# Mutations in a minibinder against a Streptomyces DUF5133 domain-containing protein

Target sequence: MLMANPATLRNLVKRYESLRSAHARLGTSESSRRLEDVSYTLCVTTGTRTVPDALAAAAARLGAVPSAGPLGTSAGPAEVQLTA

Starting binder sequence: SREELRKLAEERKEVVERMPISERARRGLLSALDSVLSHLDAGLLSDEKRAKLLDFLTENFDGYMNMILAADTEEEKMKLVRAFAKMIEVIVND

Backbone model:
Amino acid sequence: MLMANPATLRNLVKRYESLRSAHARLGTSESSRRLEDVSYTLCVTTGTRTVPDALAAAAARLGAVPSAGPLGTSAGPAEVQLTA
Amino acid sequence: SREELRKLAEERKEVVERMPISERARRGLLSALDSVLSHLDAGLLSDEKRAKLLDFLTENFDGYMNMILAADTEEEKMKLVRAFAKMIEVIVND
């Protein structure tokens, strides 16, 4: 389980959004790889397996801080990638 | 403090040097840690960034290293290496 500073997490989410937009526009191997890298980092940081879950987890954590992220989907701030 | 971050980053490099990982993975991890040291030496890290890096290397380093060791394929190990480096990049470029 990784602890992410909220400001760092917010910047990571914004990086994802930027690269998603760039890939949608460019459609190149490089834009795909960059998007994939940030997507993976976001999943690892939030302890989730998919980008939608990662964004929801990020939003929940950022919602507990004044600068809530761009996402409004409800995922618990106690992300449950439990391995016991 | 600056000396605490420097010492921690250097200690983490020693851990990476000893890990049973590919040279490609090792090089990626060392490069990320060297980026911390390079920014520190150049005076490019505010007090806030230093505190965030110290926290990251204290609290999250072992988690990343354990995930890298546990990954089944070199491809997955390299994804984790890049994720580690990305977090450092996000902090230094805040």
């Amino acid at each position: 389980m990784l602890m992410a500073n909220p400001a760092t997490l917010r910047n990571l989410v914004k990086r994802y959004e930027s690269l998603r937009s760039a890939h949608a526009r460019l459609g190149t191997s490089e834009s795909s790889r960059r998007l994939e890298d940030v997507s993976y980092t976001l999943c690892v940081t939030t302890g989730t397996r998919t980008v939608p879950d990662a964004l929801a987890a990020a939003a929940a954590r950022l919602g507990a801080v004044p600068s809530a992220g761009p996402l409004g989907t409800s995922a618990g701030p106690a992300e449950v990638q439990l391995t016991a | 403090s600056r000396e605490e971050l420097r010492k921690l980053a250097e200690e983490r490099k020693e851990v990476v040097e000893r890990m049973p990982i590919s040279e490609r993975a090792r090089r990626g991890l060392l490069s990320a840690l060297d980026s911390v040291l390079s920014h520190l030496d150049a005076g490019l890290l505010s007090d806030e960034k230093r505190a965030k890096l110290l926290d990251f290397l204290t609290e999250n380093f072992d988690g990343y290293m354990n995930m890298i060791l546990a990954a089944d394929t070199e491809e997955e190990k390299m994804k984790l290496v890049r994720a580690f480096a990305k977090m450092i990049e996000v902090i230094v470029n805040d």

The site on the DUF5133 domain-containing protein comprised an N-terminal loop (Leu2 to Asn5) and two helical stretches, one bearing Thr8, Asn11, Leu12 and Arg15, the other running from about Asp37 to Thr45. The 94-residue binder faced the loop with helix 3 and the helical surface mainly with helix 4. All structures and outcomes described here were computed, and none was measured experimentally. Each mutant was made from the incumbent, the best design up to that point, and compared with it. Mutated residues always belong to the binder.

## Glutamate 89 to serine and aspartate 94 to leucine

The predicted grip on the target loosened with glutamate 89 changed to serine and aspartate 94 to leucine. Glu89 in helix 4 had formed a salt bridge with target Arg15, and the terminal Asp94 had hydrogen-bonded to target Asn11. The mutant could not be placed reliably, and either lost polar group may have been responsible.

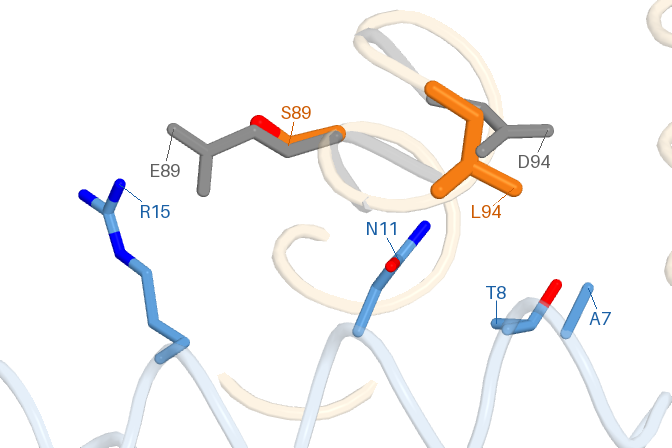
Glutamate 89 to serine and aspartate 94 to leucine on the earlier pose, with old side chains gray, new ones orange, and target Ala7, Thr8, Asn11 and Arg15 blue. In every panel, a dashed line is a polar contact in that particular model; the description keeps to bonds found in a majority of the models.

## Valine 90 to phenylalanine

The model suggested that valine 90 to phenylalanine hindered recognition of the target. Val90 in helix 4 had nestled against target Thr8, Asn11 and Leu12. No dependable complex emerged for the mutant, perhaps because an aromatic ring was too large for that space.

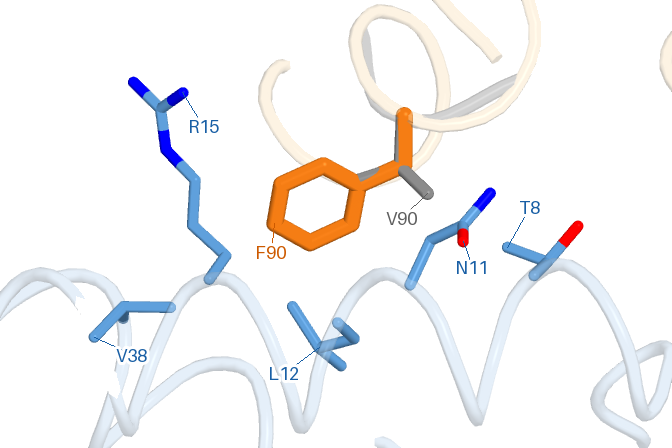
Valine 90 to phenylalanine on the earlier pose, near target Thr8, Asn11 and Leu12.

## Methionine 87 to glutamine

With methionine 87 changed to glutamine, engagement with the target was expected to be impaired. Met87 in helix 4 had rested on target Thr41 and Thr45, whereas the mutant's placement was uncertain. Glutamine has a similar reach, but its polar amide is probably costlier to bury.

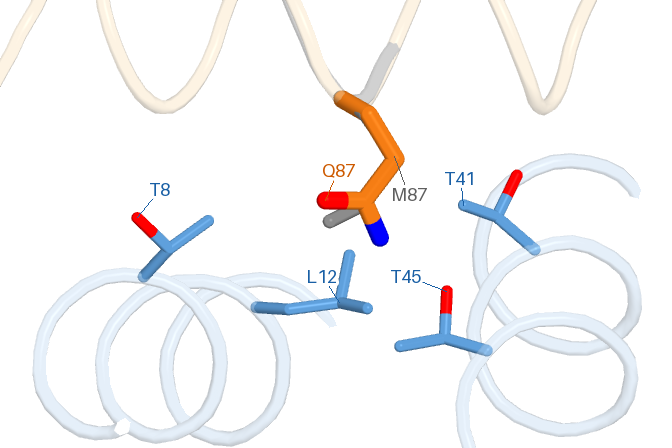
Methionine 87 to glutamine on the earlier pose, among target Thr8, Leu12, Thr41 and Thr45.

## Lysine 7 to arginine and histidine 39 to tyrosine

Between the incumbent and the mutant combining lysine 7 to arginine with histidine 39 to tyrosine, neither was clearly the better predicted binder. These positions, in helices 1 and 2, had no consistent target contact before or after. Elsewhere, binder Asp94 gained packing against target Asn11, while binder Asn60 lost its packing against target Leu2 and binder Arg82 its salt bridge to target Asp37. The starting design remained the incumbent.

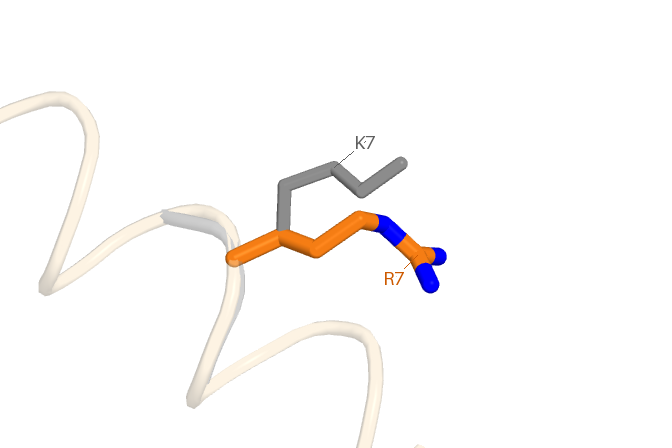
Lysine 7 to arginine, with the old binder laid onto the new pose and no target residue near enough to draw.

## Asparagine 60 to aspartate

The modelled grip tightened greatly with asparagine 60 to aspartate, and this mutant became the incumbent. Asn60 in helix 3 had lain against target Leu2 and hydrogen-bonded to the backbone of target Met3. Asp60 kept both contacts, added packing against Met3 and also hydrogen-bonded to the backbone of target Ala4. A carboxylate can accept hydrogen bonds through both oxygens, which plausibly suited the consecutive backbone NH groups of this loop.

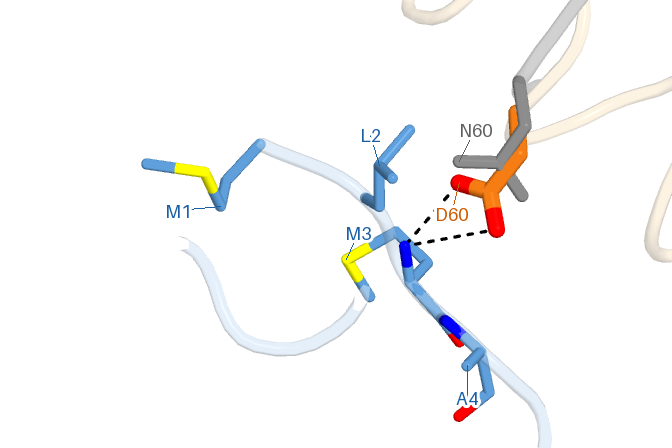
Asparagine 60 to aspartate beside target Met1, Leu2, Met3 and Ala4.

## Isoleucine 91 to methionine

The model indicated that isoleucine 91 to methionine severely hindered recognition. Ile91 in helix 4 had sat against target Thr8. In the mutant, the binder adopted a different pose, with Met91 only grazing target Arg15. The compact, branched isoleucine may have provided a fit that the longer, more flexible methionine could not reproduce.

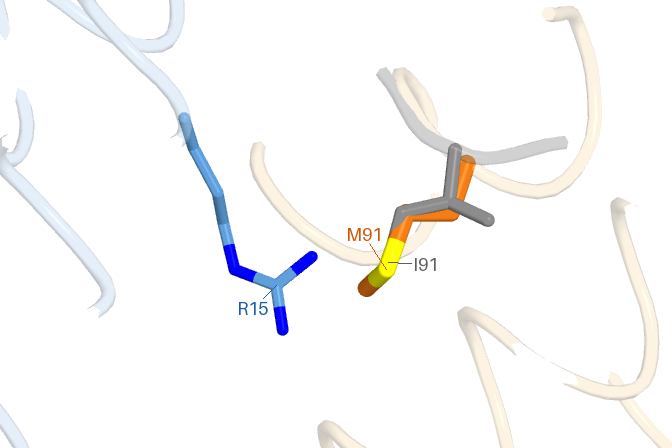
Isoleucine 91 to methionine near target Arg15, with the old binder laid onto the new pose.

## Aspartate 60 to serine

When the binder took on aspartate 60 to serine, its predicted engagement was greatly impaired. Asp60 had held the backbone of target Met3 and Ala4, and the mutant had no well-defined binding position. A short, neutral hydroxyl was apparently a poor substitute for the carboxylate.

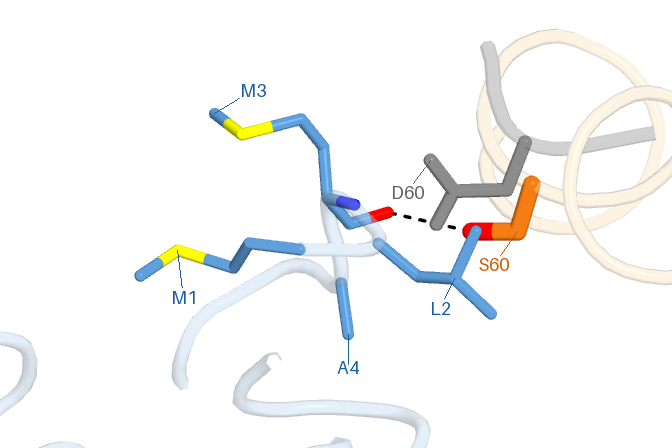
Aspartate 60 to serine beside target Met1, Leu2, Met3 and Ala4.

## Glycine 63 to alanine and tyrosine 64 to arginine

Against the mutant carrying glycine 63 to alanine and tyrosine 64 to arginine, the incumbent was by far the better predicted binder. In helix 3, Gly63 had brushed target Leu2, and Tyr64 had covered target Leu2 and Val44. The mutant yielded no reliable complex. A charge on this hydrophobic patch or crowding by the added methyl group could explain the result, but the mutations were not tested separately.

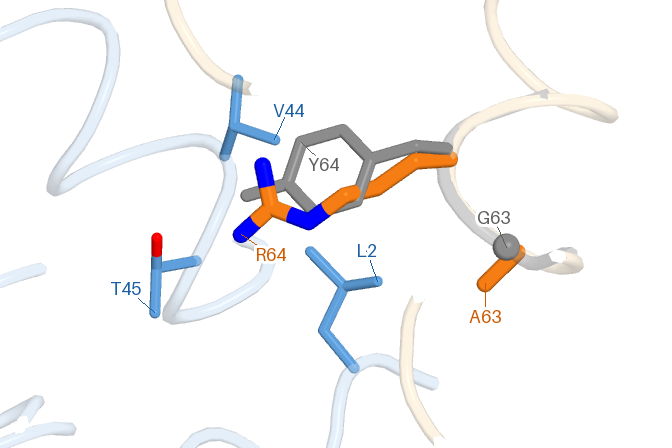
Glycine 63 to alanine and tyrosine 64 to arginine on the earlier pose, near target Leu2, Val44 and Thr45.

## Aspartate 55 to glutamate and aspartate 94 to asparagine

The computed grip tightened with aspartate 55 to glutamate and aspartate 94 to asparagine, and both were carried forward. Asp55 in helix 3 had scarcely reached target Asn5, whereas Glu55, longer by a methylene group, hydrogen-bonded to it. At the binder's terminus, Asn94 made only light contact with target Asn11 in place of the earlier hydrogen bond. The added reach at position 55 was a plausible cause, although the gain could be assigned only to the pair.

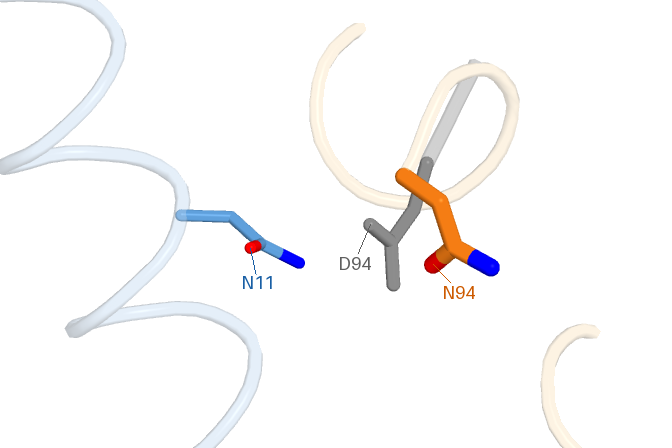
Aspartate 94 to asparagine beside target Asn11.

## Aspartate 60 to histidine

According to the model, aspartate 60 to histidine strongly hindered recognition. Where Asp60 had fitted against target Leu2, Met3 and Ala4, no trustworthy arrangement was found for the mutant. The bulky, largely neutral imidazole may have been unable to approach the loop backbone in the same way.

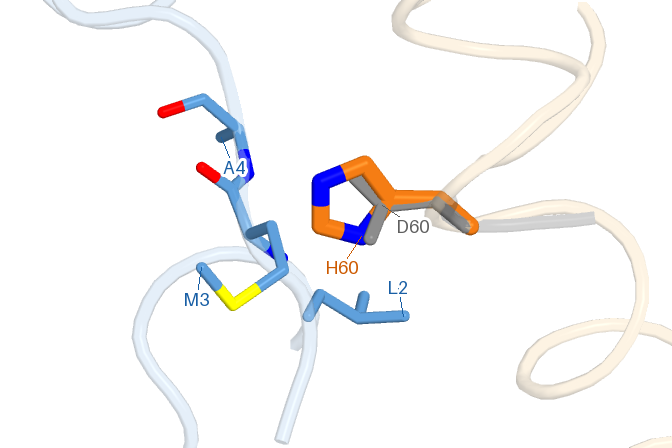
Aspartate 60 to histidine on the earlier pose, beside target Leu2, Met3 and Ala4.

## Lysine 86 to leucine

With lysine 86 changed to leucine, engagement was predicted to be enhanced, and the mutant became the incumbent. Lys86 in helix 4 had contacted target Thr41 but brought its positive charge close to target Arg15. Leu86 packed against both Val38 and Thr41 of the target. Relief of charge repulsion and broader nonpolar contact probably outweighed the accompanying loss of packing between binder Tyr64 and target Val44.

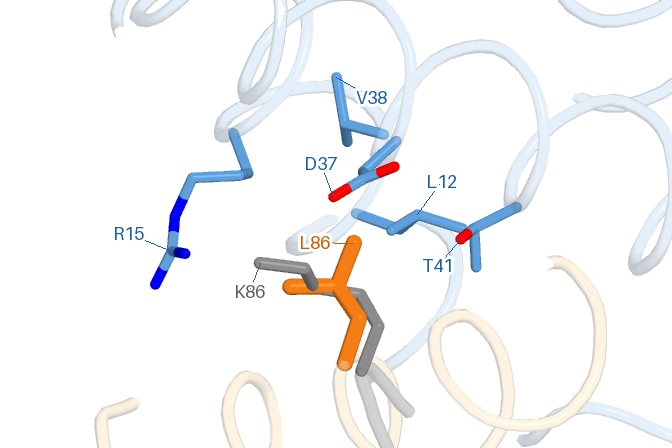
Lysine 86 to leucine among target Leu12, Arg15, Asp37, Val38 and Thr41.

## Lysine 79 to valine

Of the incumbent and the lysine 79 to valine mutant, the incumbent was much the better predicted binder. Both side chains at this helix 4 position met target Tyr40, but in the mutant binder Ala83 no longer packed against that residue. Valine is short, branched at its β-carbon and less favorable in helices, so it may have altered how helix 4 was seated.

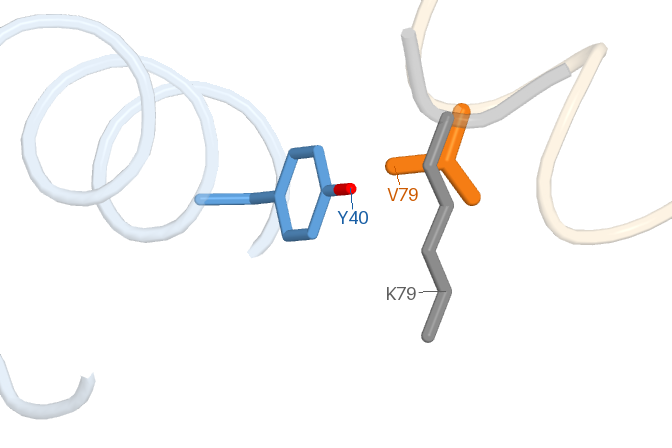
Lysine 79 to valine beside target Tyr40.

## Glutamate 76 to aspartate

The predicted grip neither tightened nor loosened appreciably with glutamate 76 to aspartate, and the mutation was not retained. Both residues, on helix 4, only skimmed target Tyr40. Shortening a peripheral side chain while keeping its charge appeared to matter little.

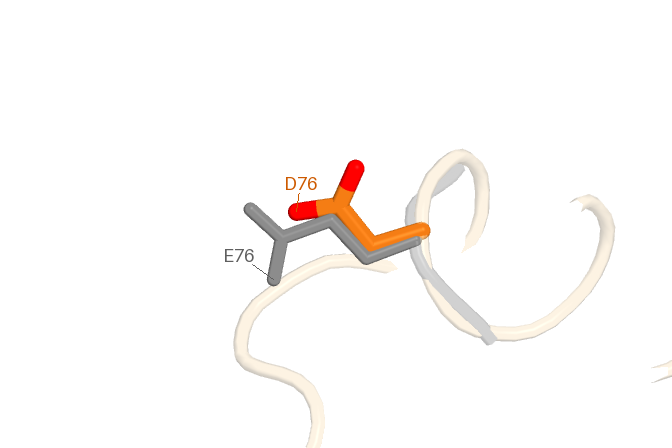
Glutamate 76 to aspartate, with no target residue close enough to draw.

## Leucine 80 to phenylalanine

The model suggested that leucine 80 to phenylalanine greatly hindered recognition. Phe80 in helix 4 contacted target Tyr40 and Val44, as leucine had. However, binder Ala83 lost its packing against Tyr40 and binder Asp60 its hydrogen bond to target Ala4, while binder Lys52 gained packing against target Asn5. The larger ring may have acted as a wedge, shifting even distant parts of the interface.

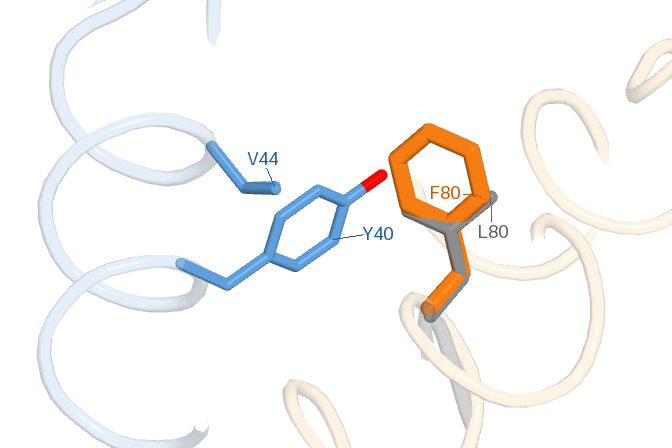
Leucine 80 to phenylalanine beside target Tyr40 and Val44.

## Aspartate 60 to valine and lysine 79 to valine

When the binder took on both aspartate 60 to valine and lysine 79 to valine, its modelled engagement was severely impaired. Val60 still touched target Leu2 but lost the packing against target Met3 and the backbone hydrogen bonds. Val79 stayed against target Tyr40, and binder Tyr64 regained target Val44. Because Val79 alone had already been very unfavorable, the cost of Val60 could not be isolated.

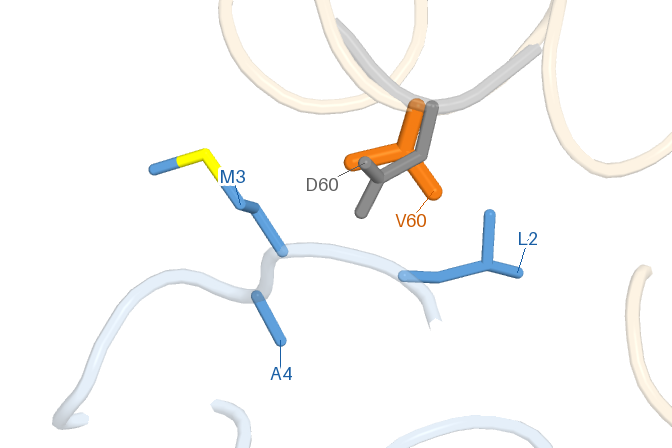
Aspartate 60 to valine beside target Leu2, Met3 and Ala4.

## Lysine 52 to arginine

Neither the incumbent nor the lysine 52 to arginine mutant stood out as the better predicted binder, so lysine was kept. Lys52 in helix 3 had made glancing contact with target Asn5, Ala7 and Thr8. Arg52 extended this to target Asn11, but the charge was unchanged and the contacts were probably too light to matter.

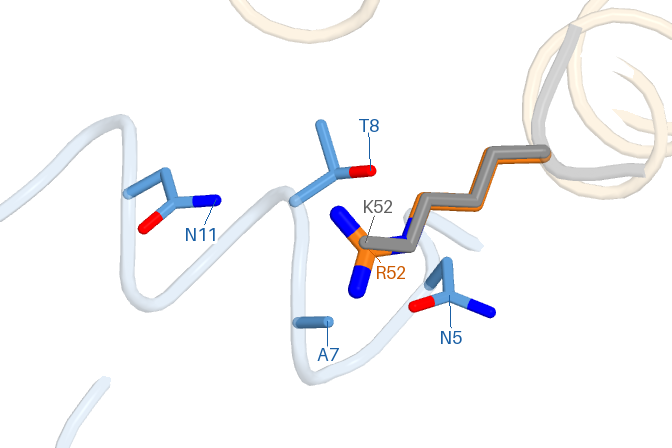
Lysine 52 to arginine near target Asn5, Ala7, Thr8 and Asn11.

## Lysine 79 to isoleucine

The computed grip loosened sharply with lysine 79 to isoleucine. Ile79 remained against target Tyr40, but binder Ala83 again lost its packing there. The resemblance to the valine mutant suggested that β-branching was poorly tolerated, although loss of lysine's charge or reach could also account for both results.

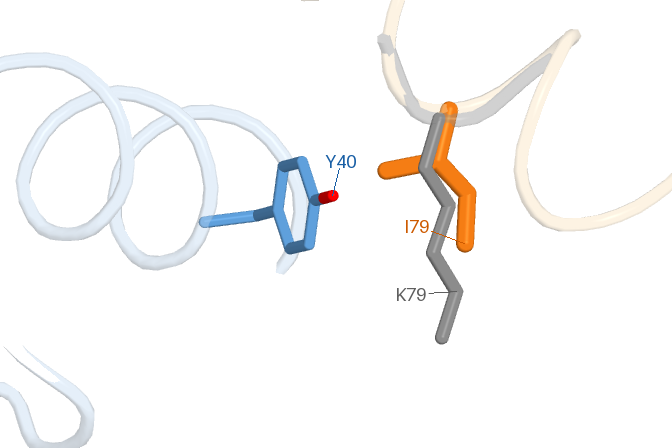
Lysine 79 to isoleucine beside target Tyr40.

## Leucine 80 to tryptophan

In the model, leucine 80 to tryptophan severely hindered recognition. Leu80 had fitted against target Tyr40 and Val44, whereas the mutant could not be positioned with confidence. Together with the phenylalanine result, this pointed to a space that accommodated leucine but was too tight for a large aromatic group.

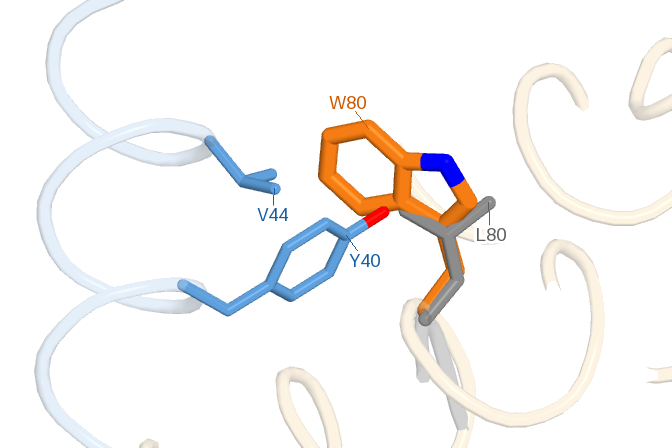
Leucine 80 to tryptophan on the earlier pose, beside target Tyr40 and Val44.

## Aspartate 60 to glycine

With aspartate 60 changed to glycine, engagement was expected to be roughly preserved, and the incumbent stayed. Gly60 lost the hydrogen bonds to the target backbone and only brushed target Met3. Binder Glu55 gained packing against Met3 and binder Leu86 against target Leu12, while binder Met67 lost target Val44. Removing the side chain may have permitted a compensating adjustment unavailable to serine or histidine, although the contacts did not fully explain the result.

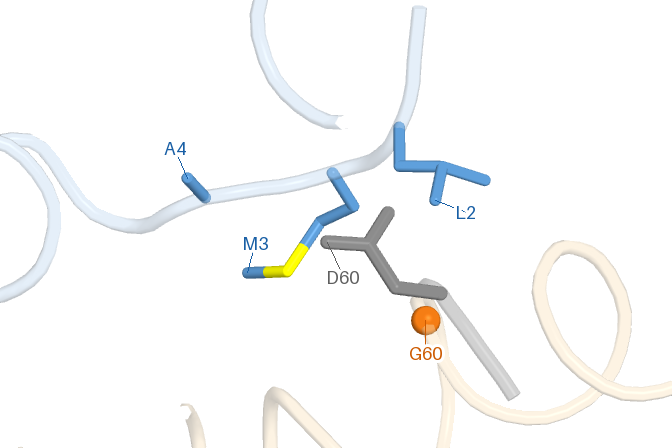
Aspartate 60 to glycine beside target Leu2, Met3 and Ala4.

## The final design and the target's preferences

Best design overall: SREELRKLAEERKEVVERMPISERARRGLLSALDSVLSHLDAGLLSDEKRAKLLEFLTEDFDGYMNMILAADTEEEKMKLVRAFALMIEVIVNN

This design was predicted to bind far better than the start. It carried aspartate 55 to glutamate, asparagine 60 to aspartate, lysine 86 to leucine and aspartate 94 to asparagine, and its interface was modelled with confidence.

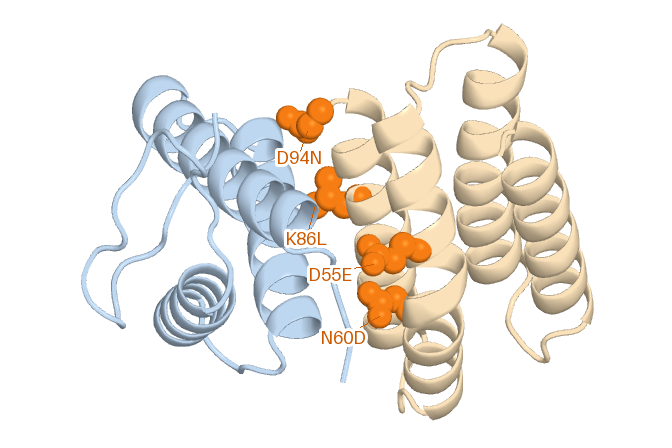
The whole final complex, with the target pale blue, the binder pale orange and the side chains that differ from the start as orange spheres.

At the target's N-terminal loop, the predictions favored aspartate at binder position 60, hydrogen-bonding to the backbone of target Met3 and Ala4. Glycine was comparable, so those bonds were not indispensable, but asparagine, serine and histidine fared far worse. Nearby, binder Tyr64 and Met67 supplied hydrophobic cover for target Leu2, and introducing Ala63 with Arg64 was strongly disfavored. Binder Glu55, long enough to reach target Asn5, was favored in combination with Asn94.

Across the target's helices, the predictions favored closely fitting nonpolar side chains on binder helix 4: Leu80, Leu86, Met87, Val90 and Ile91, with Ala83 seated against target Tyr40. Charged residues bordered this strip, with binder Lys79 along Tyr40 and binder Arg82 and Glu89 paired with target Asp37 and Arg15, respectively. The predictions argued against aromatic bulk at binder positions 80 and 90, β-branched replacements at 79, glutamine at 87, methionine at 91, and a positive charge at 86 beside target Arg15.